A tyrosine stood amid the largely helical binding site of the target, a DUF2524 domain-containing protein from Bacillaceae, offering a nanobody both a ring to pack against and a hydroxyl for hydrogen bonding.

Target sequence: MATRQSVEDFLAKSSEVYDSASEQYETYLKQEHFNDPEYIEAQVKLEDLVNELNKLTLSANDQQKELLYRTRLQLQSLQNQMILKKSYQK

Starting nanobody: QVQLQESGGGLVQAGGSLRLSCTTSGFPSSPHELSWFRQAPGEEREFVGRIVEVFGRARYADSVKGRFTISRDNAKNTFYLQMNSLKTEDTAVYYCAASWIGVPDLYWGQGTQVTVSS

The predicted pose of the binder on its target:
């Protein structure tokens, strides 16, 4: 069941995992190795978060669902970047 | 068109403070994520800090944690980087970068020079 505490705990964990994965993605953009175990681990952690988020959403109220939906989009945006391995260049 | 404009850079003595601004325009909503980076001549760009809307908090590089603070003013579409206890090694061009949900591009400002003298 989604409670105020359980959503807050999930968001705190998500923020930490997101920051760590962002750092791995930026490191990847600077180096030539695509099979870095830490990079792959970051991808796995993001996927685990999305799975946990989906379960939490099932019992969330409307306001919590909106927040979790926006969080899912943030996580999946980084997942897509890491999968596509695109460098944004101007 | 999307624009990010940094301002507030300048010359400051070590131990001093400076407040940078990043004003965003060109989208009807505020950015979902805003980051500050810095780059000294001949060095790679260094992450300084990031604020992500859904998480409601900012994260900082260890080198600036406790000295730098990111904040926002929604009415002005402006984000700030408050830099306290400045050191000579903080000398760099500071850039803001922002992204919006559903938009794959990351948008950058042109940068503002910060020079910390001893």
């Amino acid at each position: 069941m989604a409670t105020r505490q359980s959503v807050e705990d999930f968001l705190a964990k998500s923020s930490e995992v997101y920051d760590s994965a962002s750092e791995q993605y930026e490191t990847y953009l600077k180096q030539e190795h695509f099979n870095d175990p830490e990079y792959i681990e970051a991808q796995v952690k993001l996927e685990d978060l999305v799975n946990e988020l989906n379960k939490l959403t099932l019992s969330a109220n409307d306001q919590q669902k909106e927040l979790l939906y926006r969080t899912r989009l943030q996580l999946q945006s980084l997942q897509n970047q890491m999968i596509l391995k695109k460098s944004y260049q101007k | 068109q999307v624009q990010l404009q940094e301002s507030g850079g300048g010359l400051v003595q070590a131990g001093g403070s400076l407040r940078l601004s990043c004003t965003t325009s060109g989208f009807p909503s505020s950015p979902h994520e805003l980051s500050w980076f810095r780059q000294a001549p001949g060095e790679e760009r260094e992450f300084v800090g990031r604020i992500v809307e859904v998480f409601g908090r900012a994260r900082y590089a260890d080198s600036v944690k406790g000295r730098f603070t990111i904040s926002r003013d929604n009415a002005k579409n402006t984000f700030y980087l408050q830099m306290n206890s400045l050191k000579t090694e903080d000398t760099a061009v500071y850039y803001c970068a922002a992204s919006w949900i559903g938009v794959p591009d990351l948008y950058w400002g042109q940068g503002t020079q910060v020079t910390v003298s001893s």

All structures were computed rather than measured, so every effect on binding is a prediction. Residues are numbered sequentially along each chain, not by an antibody scheme. Each mutant was made from the template, the best nanobody so far, and compared with it.

## Val52Trp and Phe55Leu

With Val52Trp and Phe55Leu in place, the target was predicted to be engaged less well. In the template's CDR2, Val52 lay against target Gln74, and Phe55 against target Ser14, Ser15 and Tyr18. The mutant could not be placed reliably, so crowding by tryptophan and loss of the phenyl ring were only possible causes.

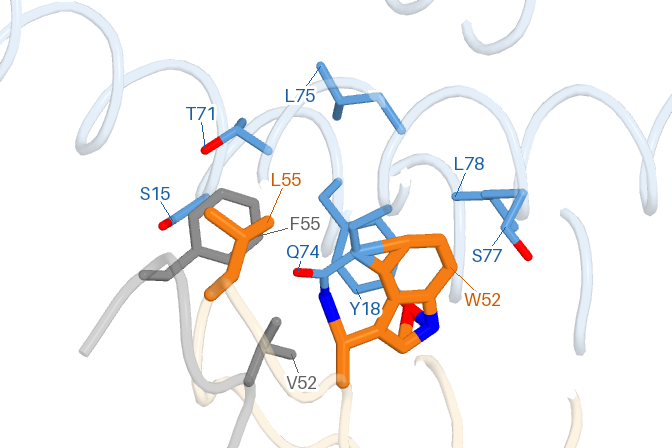
Val52Trp and Phe55Leu, with old side chains gray, new ones orange, and target residues including Tyr18 and Gln74 blue. Only one of the repeated predictions is pictured each time, with dashes for its possible hydrogen bonds; the description keeps to bonds found in a majority of the models.

## His32Leu and Glu53Asp

In silico, His32Leu with Glu53Asp lowered affinity. Both original residues grazed target Arg70, and the histidine also brushed target Gln74. These faint contacts did not explain the loss, and the mutant gave no dependable pose.

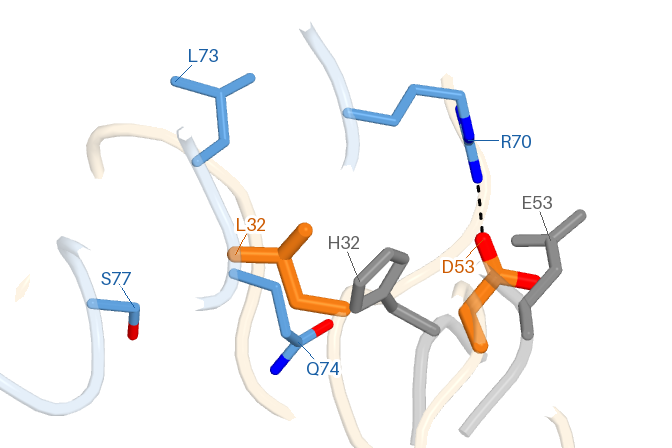
His32Leu and Glu53Asp near target Arg70 and Gln74.

## Arg50Ile and Val54Leu

Arg50Ile with Val54Leu was computed to weaken binding. Binder Arg50 had formed a salt bridge with target Glu26, while Val54 rested on target Arg70, Thr71 and Gln74. The new arrangement was uncertain, but either the lost charge or the longer leucine could have been responsible.

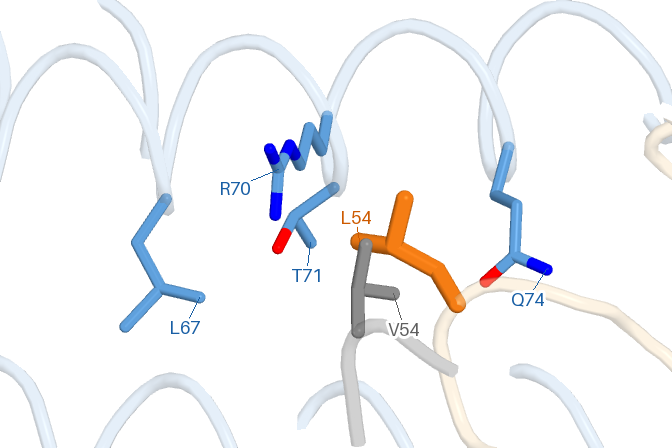
Val54Leu among target Leu67, Arg70, Thr71 and Gln74.

## His32Ser

The His32Ser replacement enhanced predicted affinity and was carried into the template. Where histidine had only skimmed target Arg70 and Gln74, this CDR1 serine made a hydrogen bond to that glutamine. A small hydroxyl side chain probably approached the amide more easily than a bulky ring.

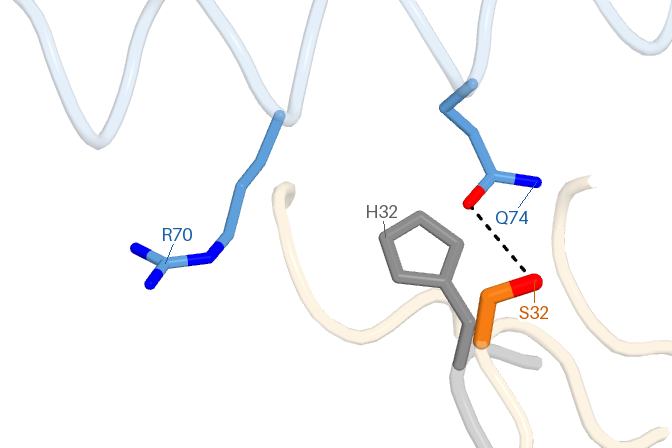
His32Ser beside target Arg70 and Gln74.

## Val54Ile and Phe55His

With Val54Ile and Phe55His, the modelled complex seemed far more loosely bound. The original pair had covered two helical stretches of the target, around Thr71 and Ser15 respectively. Isoleucine added bulk and histidine added polarity, but no credible pose emerged to show how either sat.

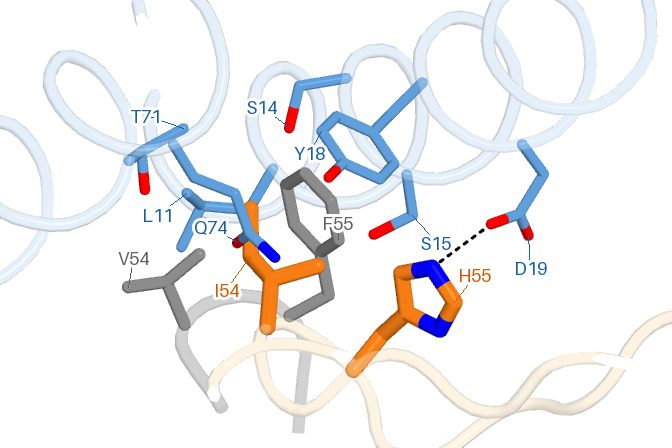
Val54Ile and Phe55His near target Ser15, Tyr18, Thr71 and Gln74.

## Ser32Gln and Glu33Tyr

With Ser32Gln and Glu33Tyr in place, predicted engagement was much poorer. Binder Ser32 had hydrogen-bonded to target Gln74, and Glu33 had both bonded to and leaned on target Tyr18. The mutant's placement was unresolved, though larger side chains may have overfilled this polar junction.

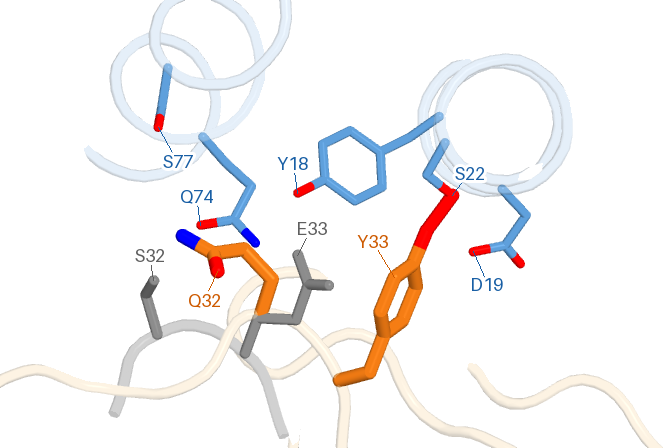
Ser32Gln and Glu33Tyr near target Tyr18, Ser22 and Gln74.

## Phe55His

In silico, Phe55His alone lowered affinity sharply. Phenylalanine's packing against target Ser14, Ser15 and Tyr18 gave way to no well-defined pose. Histidine is also aromatic, but smaller and more polar, which suggested that the patch needed a hydrophobic face. This replacement could have accounted for the earlier loss alongside Val54Ile.

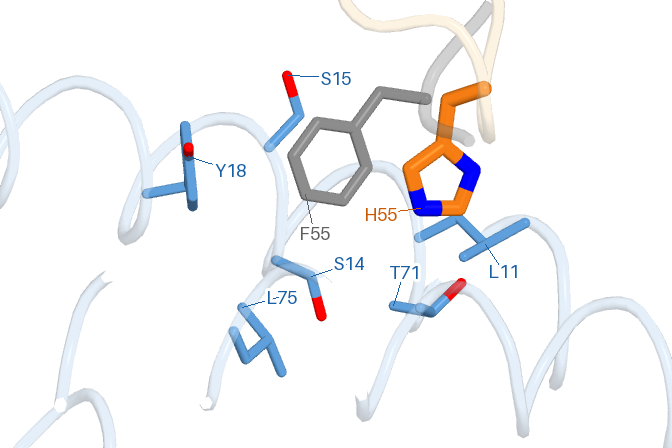
Phe55His, laid onto the template's pose, near target Ser14, Ser15 and Tyr18.

## Phe55Arg and Ile101Val

For Phe55Arg with Ile101Val, computed binding was far weaker. Binder Ile101, in CDR3, had touched target Leu73 and Gln74. No trustworthy geometry emerged, but the histidine result cast suspicion on arginine, which put a flexible, charged chain in place of the ring beside target Tyr18.

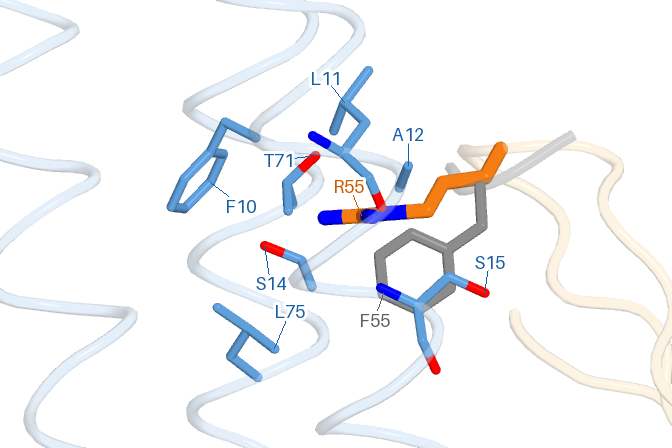
Phe55Arg, laid onto the template's pose, near target Leu11, Ser14 and Ser15.

## Ser99Lys and Ile101Val

The Ser99Lys and Ile101Val replacements enhanced predicted affinity, and both entered the template. Serine had lacked a steady partner, whereas lysine reached target Tyr18 and Gln81 with hydrogen bonds and lay along the latter. Valine kept isoleucine's contacts with target Leu73 and Gln74, and binder Arg57 gained a salt bridge to target Glu16. Lysine's reach offered a plausible explanation, although neither replacement was tested alone.

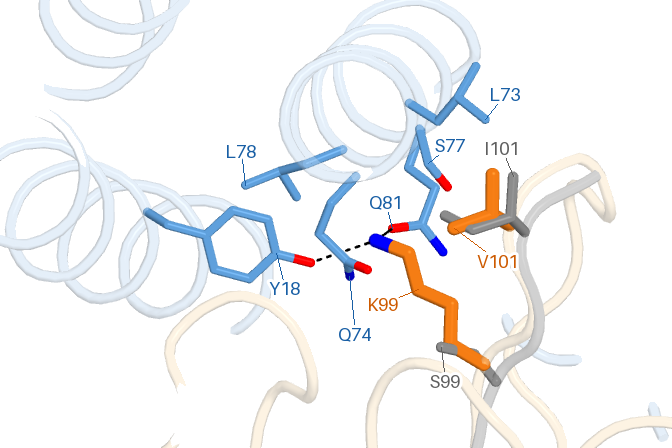
Ser99Lys and Ile101Val near target Tyr18, Leu73, Gln74 and Gln81.

## Pro104Leu and Leu106Thr

With Pro104Leu and Leu106Thr, the modelled complex seemed more tightly bound, and this mutant became the template. Both old CDR3 residues had scarcely reached target Gln81. The new Leu104 settled against target Asn80, Gln81 and Leu84 and made a backbone hydrogen bond to the glutamine, to which binder Thr106 also bonded. Together these contacts apparently outweighed the loss of the bridge from binder Arg57 to target Glu16.

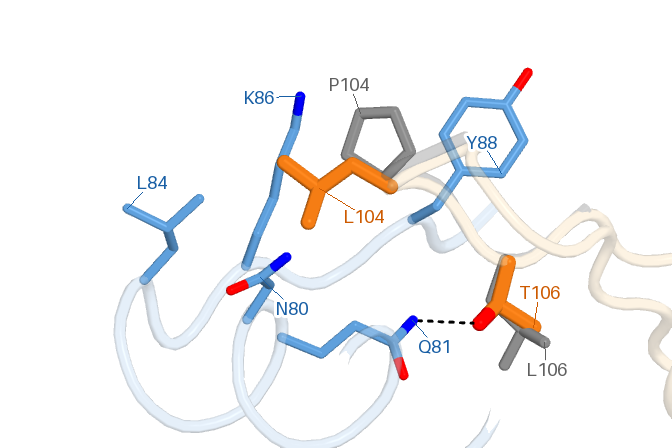
Pro104Leu and Leu106Thr near target Asn80, Gln81, Leu84 and Tyr88.

## Phe55Asn and Asp105Tyr

With Phe55Asn and Asp105Tyr in place, the target was predicted to be engaged far less well. The replacements removed the ring beside target Tyr18 and the charge paired with target Lys86, leaving no convincing pose. The loss matched earlier polar replacements of binder Phe55, though the new tyrosine may have contributed.

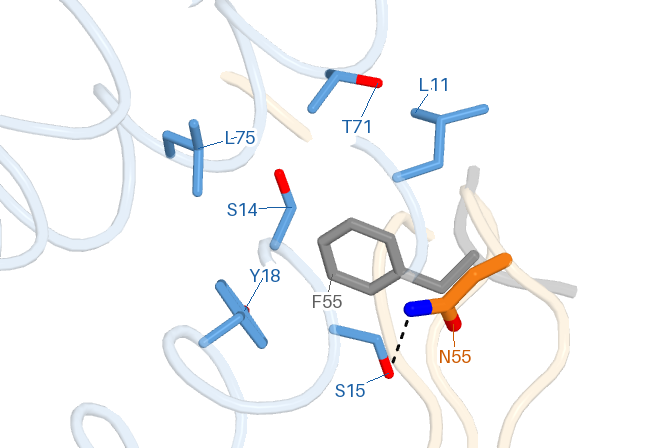
Phe55Asn near target Ser14, Ser15 and Tyr18.

## Lys99Glu

In silico, Lys99Glu lowered affinity. Glutamate kept a hydrogen bond to target Gln81 but lost lysine's bond to target Tyr18 and its packing along target Ser77 and Gln81. Binder Glu33 also lost its bond to target Gln74, and binder Leu104 its contact with target Asn80. A shorter, oppositely charged side chain seemed to unsettle the surrounding network.

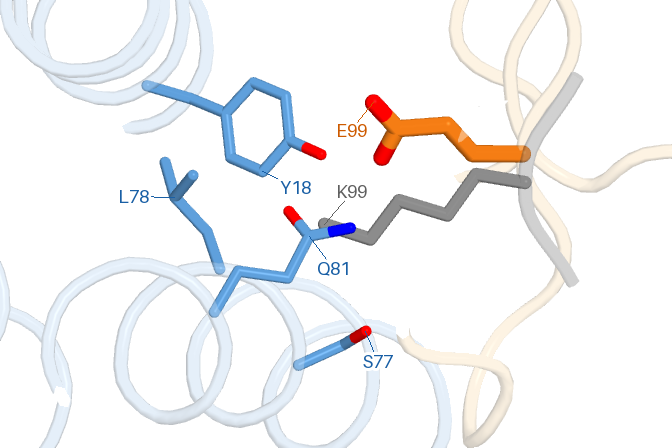
Lys99Glu among target Tyr18, Ser77, Leu78 and Gln81.

## Arg59Tyr

For Arg59Tyr, computed binding was about the same, and the template stood. Tyrosine preserved this CDR2 position's packing against target Asp19 but gave up the salt bridge. The charge pair perhaps added little, as is common where water competes for both partners.

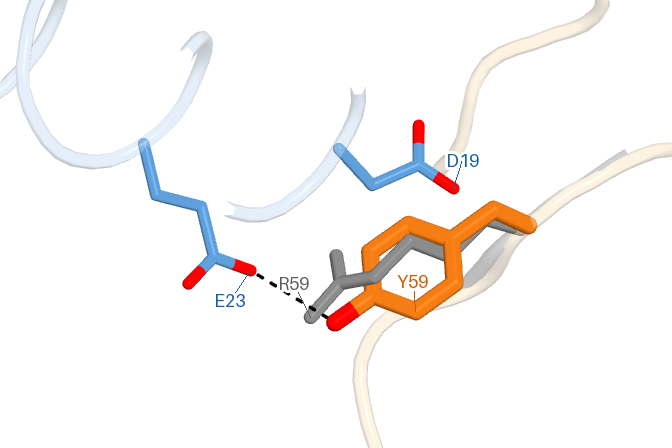
Arg59Tyr beside target Asp19 and Glu23.

## Glu33Phe and Phe55Trp

The Glu33Phe and Phe55Trp replacements greatly reduced predicted affinity. Phenylalanine could not reproduce glutamate's hydrogen bonds to target Tyr18 and Gln74, and tryptophan enlarged a ring already seated against that tyrosine. With two changes and no reliable pose, lost bonds could not be distinguished from crowding.

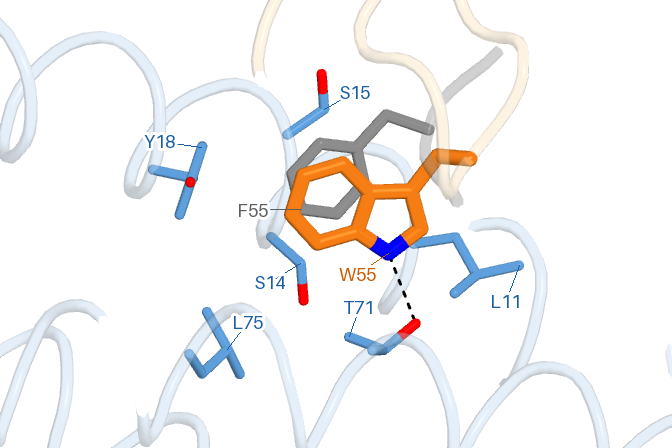
Phe55Trp near target Ser14, Ser15, Tyr18 and Leu75.

## Asp105Ser

With Asp105Ser, the modelled complex seemed about as tightly bound, and the template was retained. Aspartate's salt bridge to target Lys86 disappeared, and serine made only glancing contact with target Gln81. This bridge to a target loop therefore appeared dispensable.

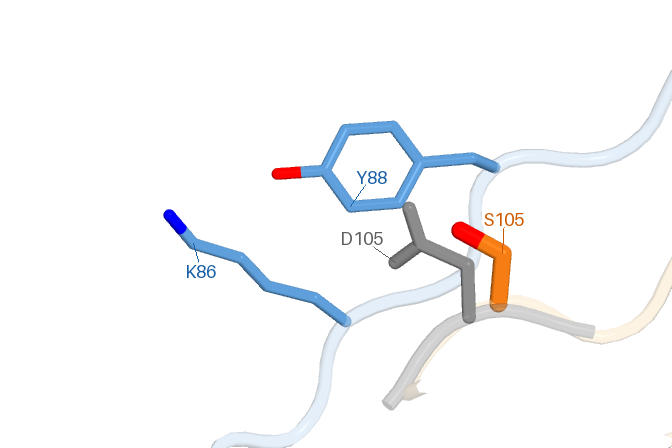
Asp105Ser beside target Lys86 and Tyr88.

## Val54Thr and Lys99Gln

With Val54Thr and Lys99Gln in place, predicted engagement was much worse. Threonine gained a hydrogen bond to target Thr71 but lost valine's packing against target Arg70. Glutamine, like glutamate before it, bonded only to target Gln81, and binder Leu104 again lost contact with target Asn80. The missing link to target Tyr18 and the added polarity at binder position 54 may both have mattered.

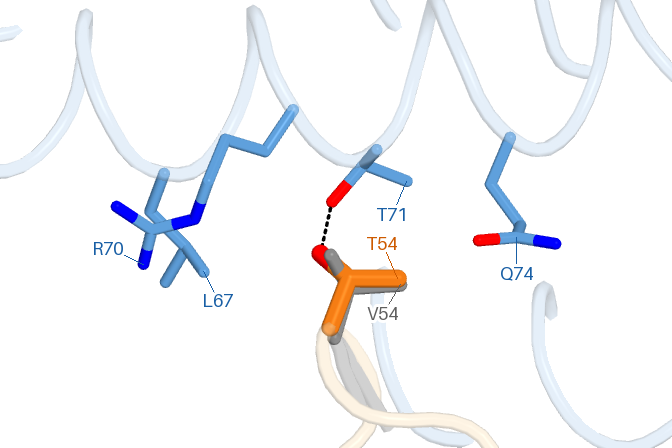
Val54Thr among target Leu67, Arg70, Thr71 and Gln74.

## Leu104Arg

In silico, Leu104Arg left affinity essentially unaltered, and it was not carried forward. Arginine kept the backbone bond to target Gln81 and the contact with target Leu84, but shed leucine's other packing. Binder Arg59 gained a hydrogen bond to target Ser15. Arginine's aliphatic stem probably stood in partly for leucine.

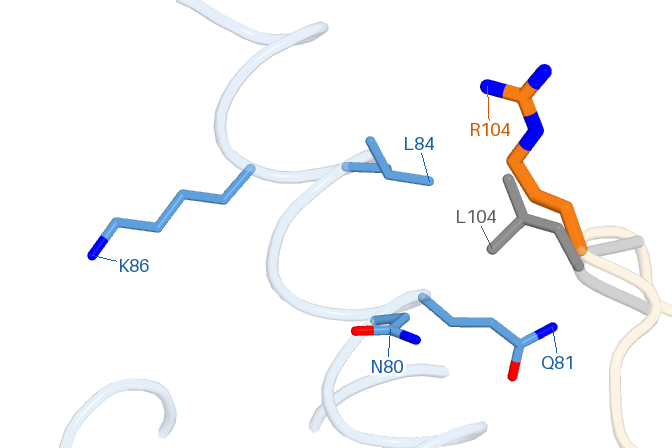
Leu104Arg near target Asn80, Gln81, Leu84 and Lys86.

## The resulting design

The best design combined His32Ser, Ser99Lys, Ile101Val, Pro104Leu and Leu106Thr. It was predicted to bind far better than the starting nanobody, with moderate confidence in its modelled interface.

Final nanobody: QVQLQESGGGLVQAGGSLRLSCTTSGFPSSPSELSWFRQAPGEEREFVGRIVEVFGRARYADSVKGRFTISRDNAKNTFYLQMNSLKTEDTAVYYCAAKWVGVLDTYWGQGTQVTVSS

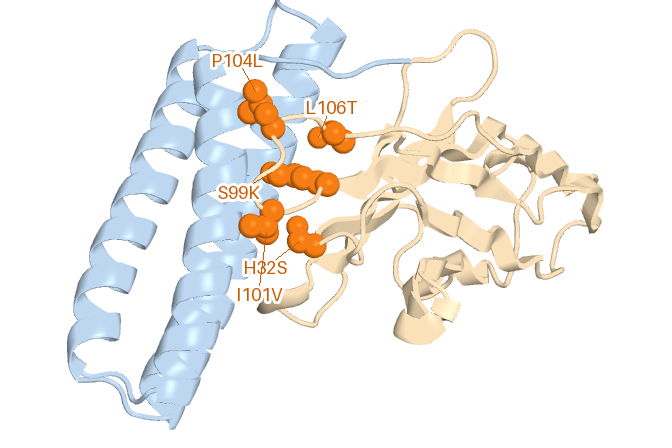
The final complex, with the target pale blue, the binder pale orange, and side chains that differ from the start as orange spheres.

The predictions favored a binder organized around target Tyr18, Gln74 and Gln81. In CDR1, that meant a small hydrogen-bonding serine at 32 beside glutamate at 33. In CDR2, it meant compact valines at 52 and 54 and phenylalanine at 55, although the valines and Glu33 were only ever changed alongside other residues. In CDR3, it meant a long, positive donor at 99, an aliphatic residue at 101, a backbone hydrogen bond with some packing at 104, and a hydroxyl at 106.

The salt bridges from binder positions 59 and 105 appeared optional. The changes to avoid, by these predictions, were polar replacements at 55, bulky residues at 32 and 33, and side chains at 99 that lost the bond to target Tyr18.